The starting design is a 122-residue nanobody (VHH) that sits across helices and loops of a CdiI immunity protein domain-containing protein from Clostridia, using all three CDRs and part of its framework. Every structure and binding effect described here is computed by a model, not measured.

Target sequence: MKEKLTILYNYLKNNDHMQDANRIAKILDEYDKNGDLSELSIKKIKAMCNPRYLGNLYIKEFPDPYKWWNFLAEIKKSIE

Starting nanobody: AVQLQASGGGFVQPGGSLRLSCAASGFISGILGMGWFRQAPGKEREFVSAIVTGTGRTYYADSVKGRFTISRDNSKNTVYLQMNSLRAEDTATYYCAAKAYYPDRDELVMYWGQGTQVTVSS

Numbering runs sequentially along each chain, with no antibody scheme, and mutations are always in the binder.

Target Y66 lies at the centre of the site. Binder F37, F47, A50, K99 and M110 surround it, and the backbones of binder G35 and A97 hydrogen-bond to it. Nearby, target W69 meets binder L32, V52, K99 and L108. On one flank, CDR2 covers target N56, Y58, P63 and P65. Elsewhere, CDR1 reaches target P51 and R52, and binder D106 forms a salt bridge with target K76.

Each design is built on the baseline, the best design so far, and compared with it. The starting nanobody is the first baseline.

## Design 1: Y59N+Y101R

Binder Y59 in CDR2 lies against target Y58, P63 and P65, while Y101 in CDR3 rests on target P51. With both replaced, predicted binding is far weaker. The model finds no reliable pose, so the new contacts are unknown. Aromatic rings pack well against proline, and removing two of them plausibly costs nonpolar contact.

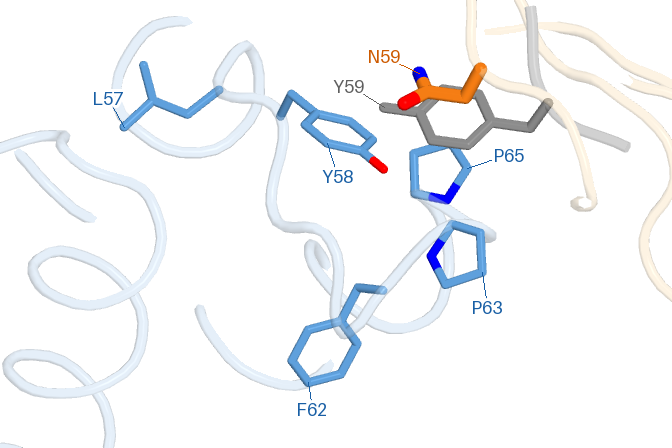
Y59N near target Y58, P63 and P65, with the old side chain in gray, the new one in orange and target residues in blue. These views use one predicted model apiece and draw its polar contacts as dashes; a bond that most other predictions lack is treated as absent in the text.

## Design 2: A50W+Y59F

The methyl group of A50 in CDR2 touches target P65 and Y66, next to the patch that binder Y59 covers. This design underperforms badly in silico, and its placement is uncertain. Tryptophan may be too large for an alanine's space, although the missing tyrosine hydroxyl could also matter.

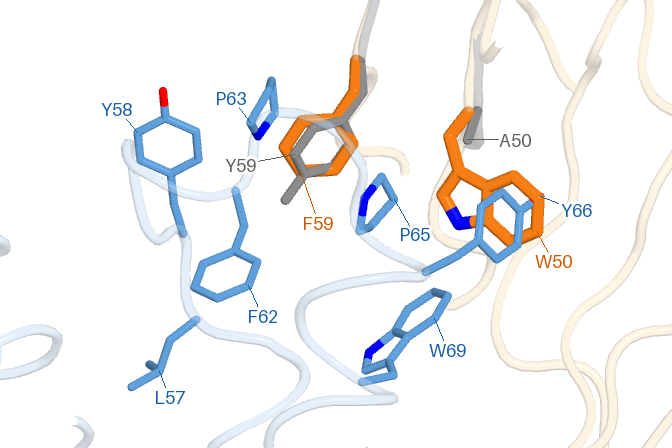
A50W+Y59F laid onto the baseline pose, near target Y58, P65, Y66 and W69.

## Design 3: L32Y+Y101F

L32 in CDR1 fits among target P51, R52 and W69, and binder Y101 shares that proline. Predicted affinity is much lower, with no dependable structure to inspect. A rigid ring may fit the leucine's niche poorly, but its effect cannot be separated from that of Y101F.

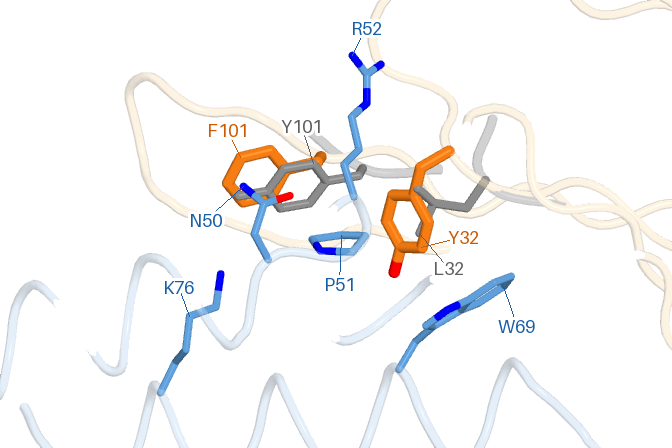
L32Y+Y101F with target P51, R52 and W69.

## Design 4: S29Y+R57K

S29 in CDR1 hydrogen-bonds through its backbone to target R52. R57 in CDR2 lies along target Y58 and bonds to the backbone of target N56. The pair is predicted to be deleterious, and the pose is unresolved. Lysine keeps the charge but lacks arginine's flat guanidinium group, which may be the better partner for a tyrosine ring.

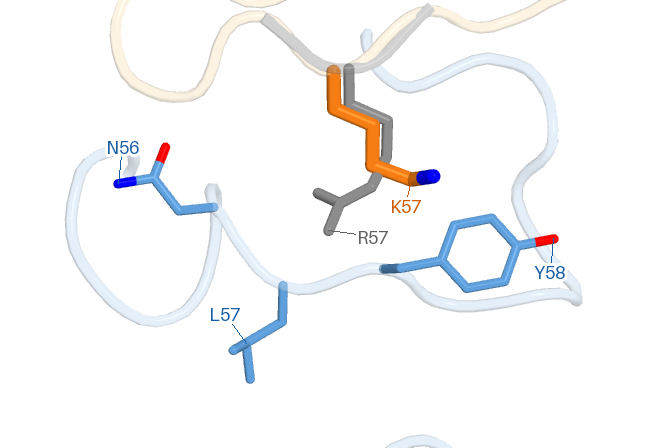
R57K beside target N56, L57 and Y58.

## Design 5: K99M+V109Y

In CDR3, K99 runs past target Y66 and W69 and hydrogen-bonds to target N70, whereas V109 has no consistent contact. The modelled interface improves, and both mutations join the baseline.

Binder M99 keeps the contacts with both rings and gives up the hydrogen bond, while Y109 still makes no stable contact. Methionine probably suits this aromatic setting because it offers a flexible chain with no charge to bury. An indirect contribution from V109Y remains possible.

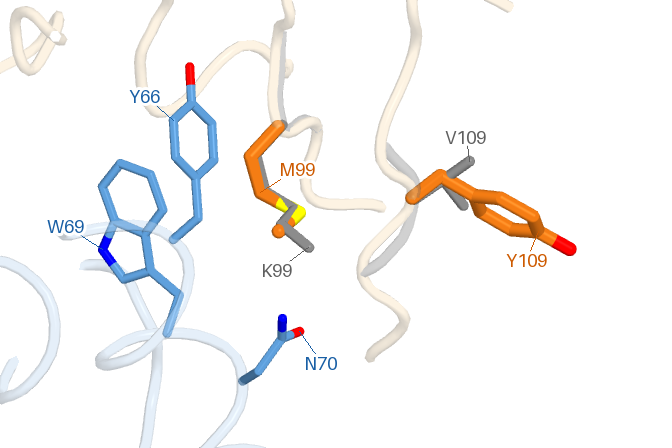
K99M+V109Y with target Y66, W69 and N70.

## Design 6: R57Y+Y59F

Binder R57 and Y59 both lean on target Y58, and the latter also covers target P63 and P65. Predicted binding is weaker after these substitutions. The new rings touch the same target residues, so the contacts do not explain the decline.

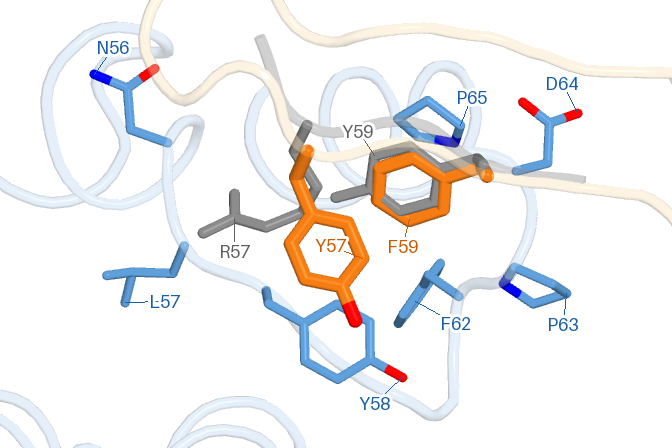
R57Y+Y59F near target Y58, P63 and P65.

## Design 7: G30E+G35N

Both glycines belong to CDR1: G30 grazes target R52, and the backbone of G35 bonds to target Y66. The modelled interface deteriorates sharply, leaving no trustworthy pose. A side chain at binder position 35 may crowd the central tyrosine, or either glycine may permit a backbone shape that the loop needs.

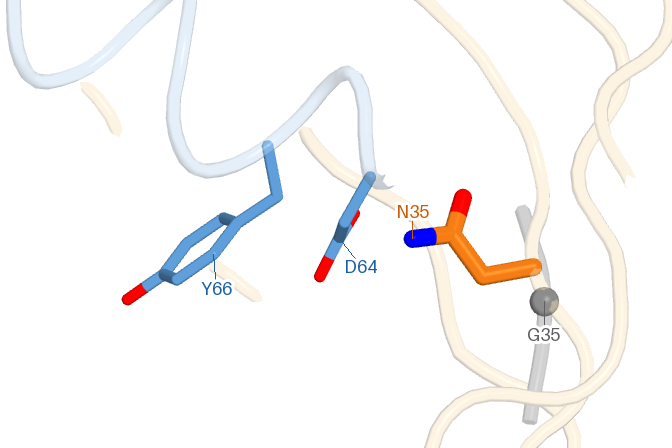
G35N beside target D64 and Y66.

## Design 8: V52Y+A97G

V52 in CDR2 sits against target W69, and A97 in CDR3 makes a backbone hydrogen bond to target Y66. The combination is predicted to be strongly deleterious.

Binder G97 preserves that bond. The new tyrosine touches target W69 and N56, but binder T55 loses its own contact with that asparagine. The larger ring may simply displace a neighbour, and the glycine may loosen the base of CDR3.

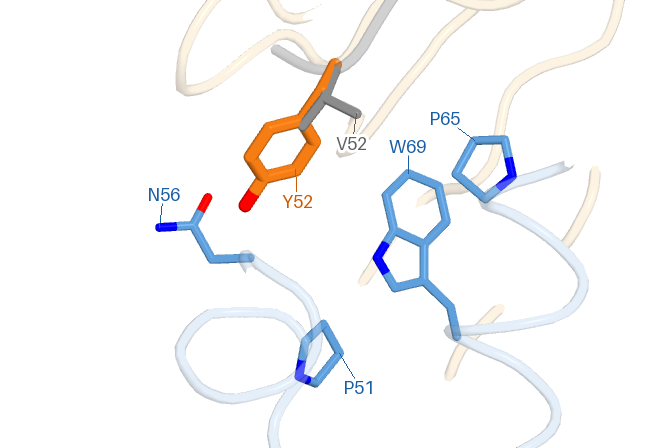
V52Y among target P51, N56, P65 and W69.

## Design 9: I31E+G33V

In CDR1, I31 has no regular partner on the target, and G33 only brushes target Y66 and W69. The design underperforms the baseline in silico.

Binder E31 gains a salt bridge to target R52, V33 meets target P65, Y66 and W69, and binder A97 now also packs against target Y66. However, binder S29 loses its hydrogen bond, and binder L32 leaves target P51 and W69. The loop seems to pay for its new contacts with more useful existing ones.

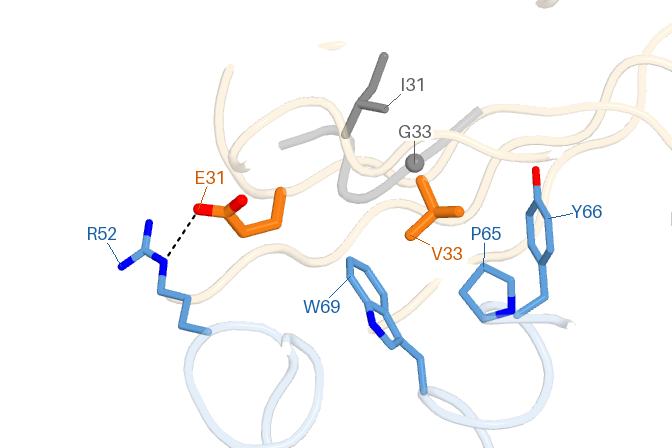
I31E+G33V with target R52, P65, Y66 and W69.

## Design 10: T53I+Y101H

T53 in CDR2 makes no lasting target contact, while binder Y101 rests on target P51. Predicted affinity is higher, so the baseline takes on both mutations.

Binder H101 still lies against the proline, and I53 remains without a steady partner. A smaller ring appears sufficient here, but the contacts reveal neither the reason for the gain nor which mutation supplies it.

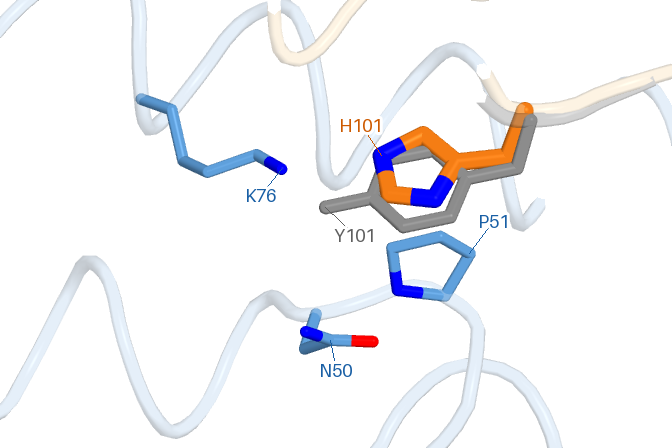
Y101H near target N50, P51 and K76.

## Design 11: S29Y+L32K

Binder S29 holds target R52 through a backbone hydrogen bond, and binder L32 nestles among target P51, R52 and W69. Mutating both makes predicted binding much weaker.

The lysine stays against target W69 and hydrogen-bonds to target N56 and the P51 backbone, while the tyrosine scarcely reaches target R52. Binder L108 picks up target P51, and binder T55 loses target N56. The new hydrogen bonds may not repay the cost of putting a charge in a leucine's place.

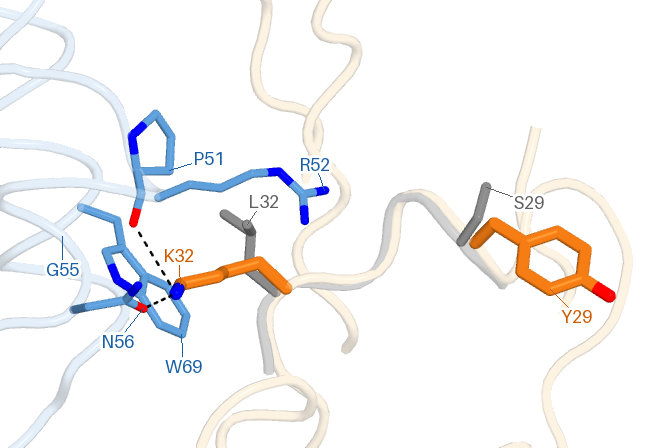
S29Y+L32K with target P51, R52, N56 and W69.

## Design 12: V52I+L108I

V52 in CDR2 and L108 in CDR3 both touch target W69. This pair underperforms by a wide margin in silico, and the model cannot place it with confidence. One mutation adds a carbon and the other moves a branch, which suggests that packing around the tryptophan depends on exact shape as well as hydrophobicity.

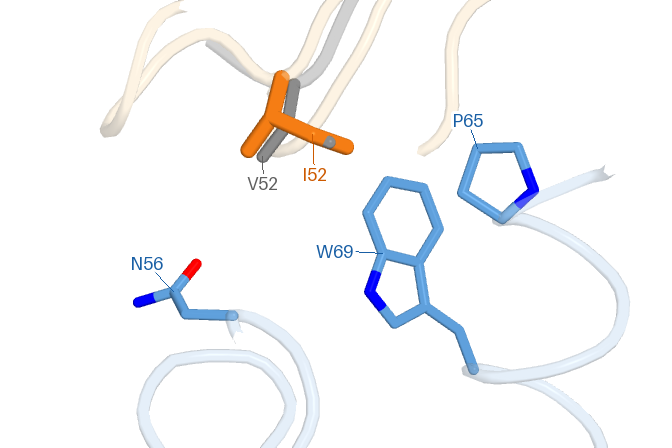
V52I near target N56, P65 and W69.

## Design 13: G54A+T58L

Neither G54 nor T58, both in the binder's CDR2, contacts the target consistently. The design outperforms the baseline in silico and replaces it.

Binder A54 just grazes target N56, and L58 has no steady contact, so direct packing explains little. Alanine may restrict the loop's flexibility, or leucine may support its shape.

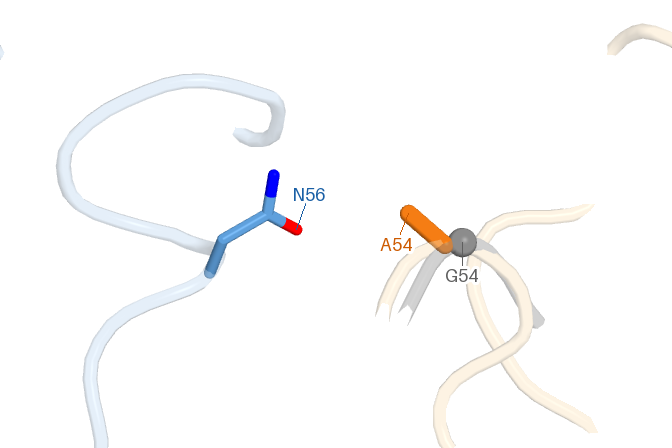
G54A beside target N56.

## Design 14: L32R+Y59V

Binder L32 contacts target P51, R52 and W69, while binder Y59 spans target Y58, P63 and P65. Predicted affinity is far lower, and no clear pose emerges. The new arginine would bring a like charge close to target R52, and valine is probably too short to cover the tyrosine's patch.

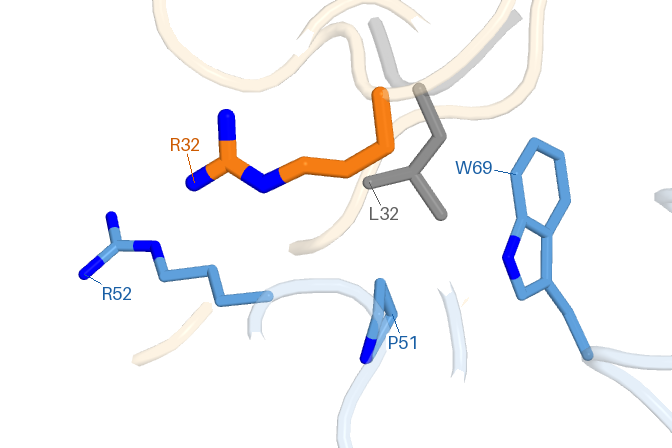
L32R among target P51, R52 and W69.

## Design 15: R57N+M110E

Binder R57 lies along target Y58, and M110 in CDR3 helps enclose target Y66. Here the modelled interface deteriorates greatly.

The asparagine only skims target N56, and the glutamate hardly reaches target Y66 and N70. Target Y66 also loses binder A50, while gaining packing and a backbone hydrogen bond from binder A97. Both replacements probably offer too little surface to the target's rings.

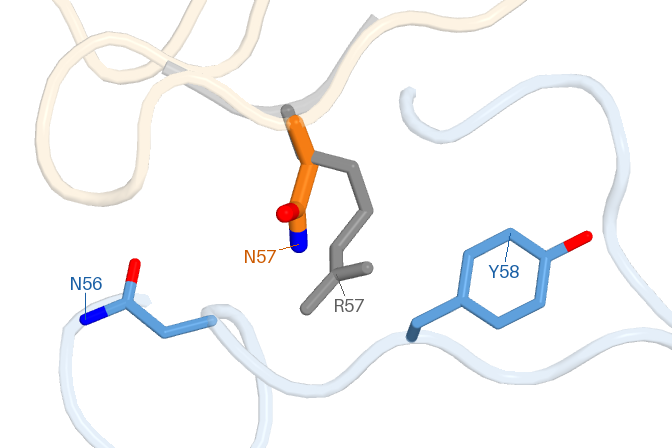
R57N with target N56 and Y58.

## Design 16: Y59L+L108W

Binder Y59 covers target Y58, P63 and P65, and binder L108 borders target W69. These mutations are predicted to be highly deleterious, and the binding geometry is uncertain. Leucine cannot reproduce a flat aromatic face, and tryptophan may overfill its site, so either could be responsible.

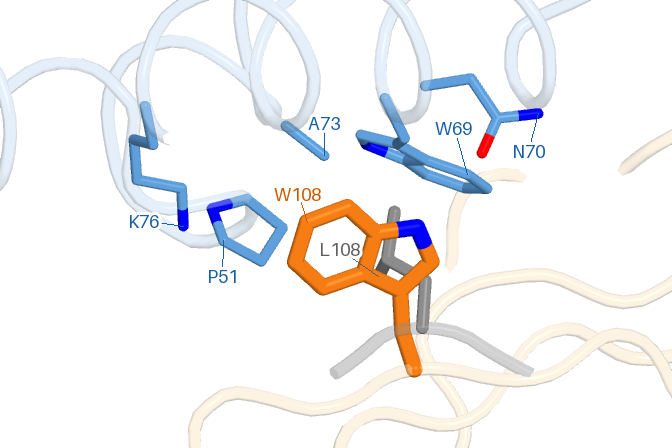
L108W laid onto the baseline pose, near target P51, W69, N70, A73 and K76.

## Design 17: I31F+V52I

In this baseline, binder I31 lightly touches target R52, and binder V52 fits against target P65 and W69. Predicted binding becomes far weaker.

Binder F31 finds no stable contact, I52 keeps the valine's partners, and the backbones of binder G30 and A97 gain hydrogen bonds to target R52 and Y66, respectively. These contacts do not account for the loss, although V52I recurs from design 12, hinting at a tight space.

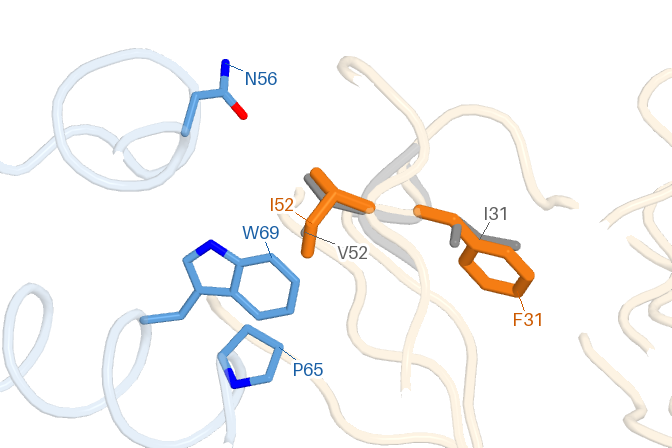
I31F+V52I with target N56, P65 and W69.

## Design 18: M34V+V52L

M34 in CDR1 has only marginal contact with target Y66, while binder V52 meets target P65 and W69. In silico, the design underperforms severely.

Both new residues keep the same partners, but binder A50 loses contact with target Y66. The longer leucine may push the surfaces apart, or M34V may alter the nanobody's internal packing.

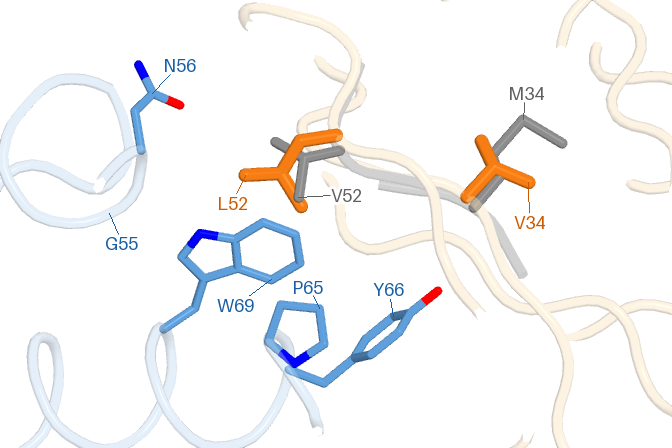
M34V+V52L near target P65, Y66 and W69.

## Design 19: A50F+M99V

Binder A50 touches target P65 and Y66, and binder M99 lies against target Y66 and W69. With both changed, predicted affinity is much lower.

The valine still reaches both rings, while the phenylalanine meets target P65 and W69. Target Y66 loses its hydrogen bond to binder G35 and its packing with framework F37 and F47. As with A50W, bulk at binder position 50 probably disrupts the pocket around this tyrosine.

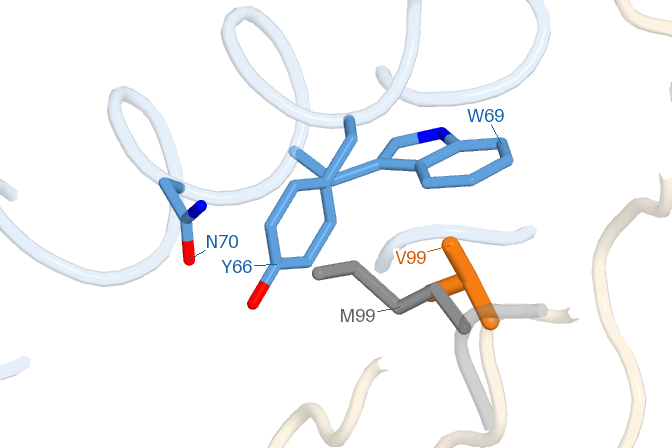
M99V beside target Y66, W69 and N70.

## The final design

The best design overall is design 13, which carries T53I+G54A+T58L+K99M+Y101H+V109Y. Its predicted binding is far stronger than that of the starting nanobody, and its interface is modelled with confidence.

Final nanobody: AVQLQASGGGFVQPGGSLRLSCAASGFISGILGMGWFRQAPGKEREFVSAIVIATGRLYYADSVKGRFTISRDNSKNTVYLQMNSLRAEDTATYYCAAMAHYPDRDELYMYWGQGTQVTVSS

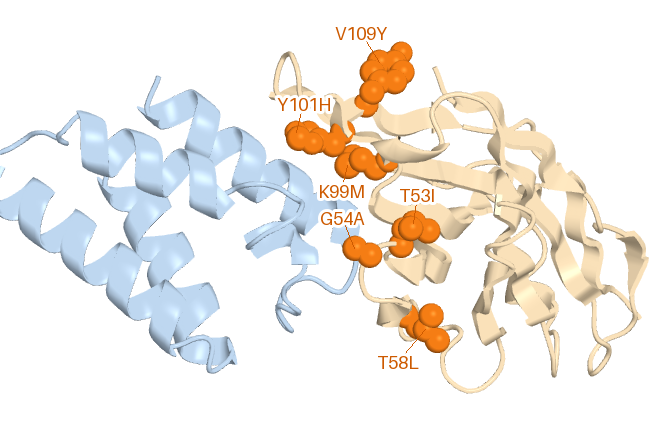
The whole final complex, with the target in pale blue, the binder in pale orange and side chains that differ from the start as orange spheres.

## What this target wants from a binder

The predictions favor a close, largely nonpolar fit around target P65, Y66 and W69. Because every design changes two residues, preferences at single positions are inferences.

Around target Y66, the favored binder has small residues at G35 and A50, aromatic rings at F37 and F47, and flexible, uncharged chains at M99 and M110. Target W69 is best served by binder L32, V52, M99 and L108. On the flanks, binder R57 and Y59 offer flat surfaces to target Y58, with the tyrosine also covering target P63 and P65, and a ring such as binder H101 meets target P51. Binder T55 rests on target N56, the S29 backbone bonds to target R52, and the acidic D106 pairs with target K76.

The predictions argue against enlarging binder positions 35, 50 or 52, placing charge at 32 or 110, and replacing R57, Y59 or L108. Added salt bridges and hydrogen bonds are a poor guide when they disturb existing packing. The favored changes preserve the contacts with the target's rings, remove a charge beside them, or adjust loop positions just outside the interface.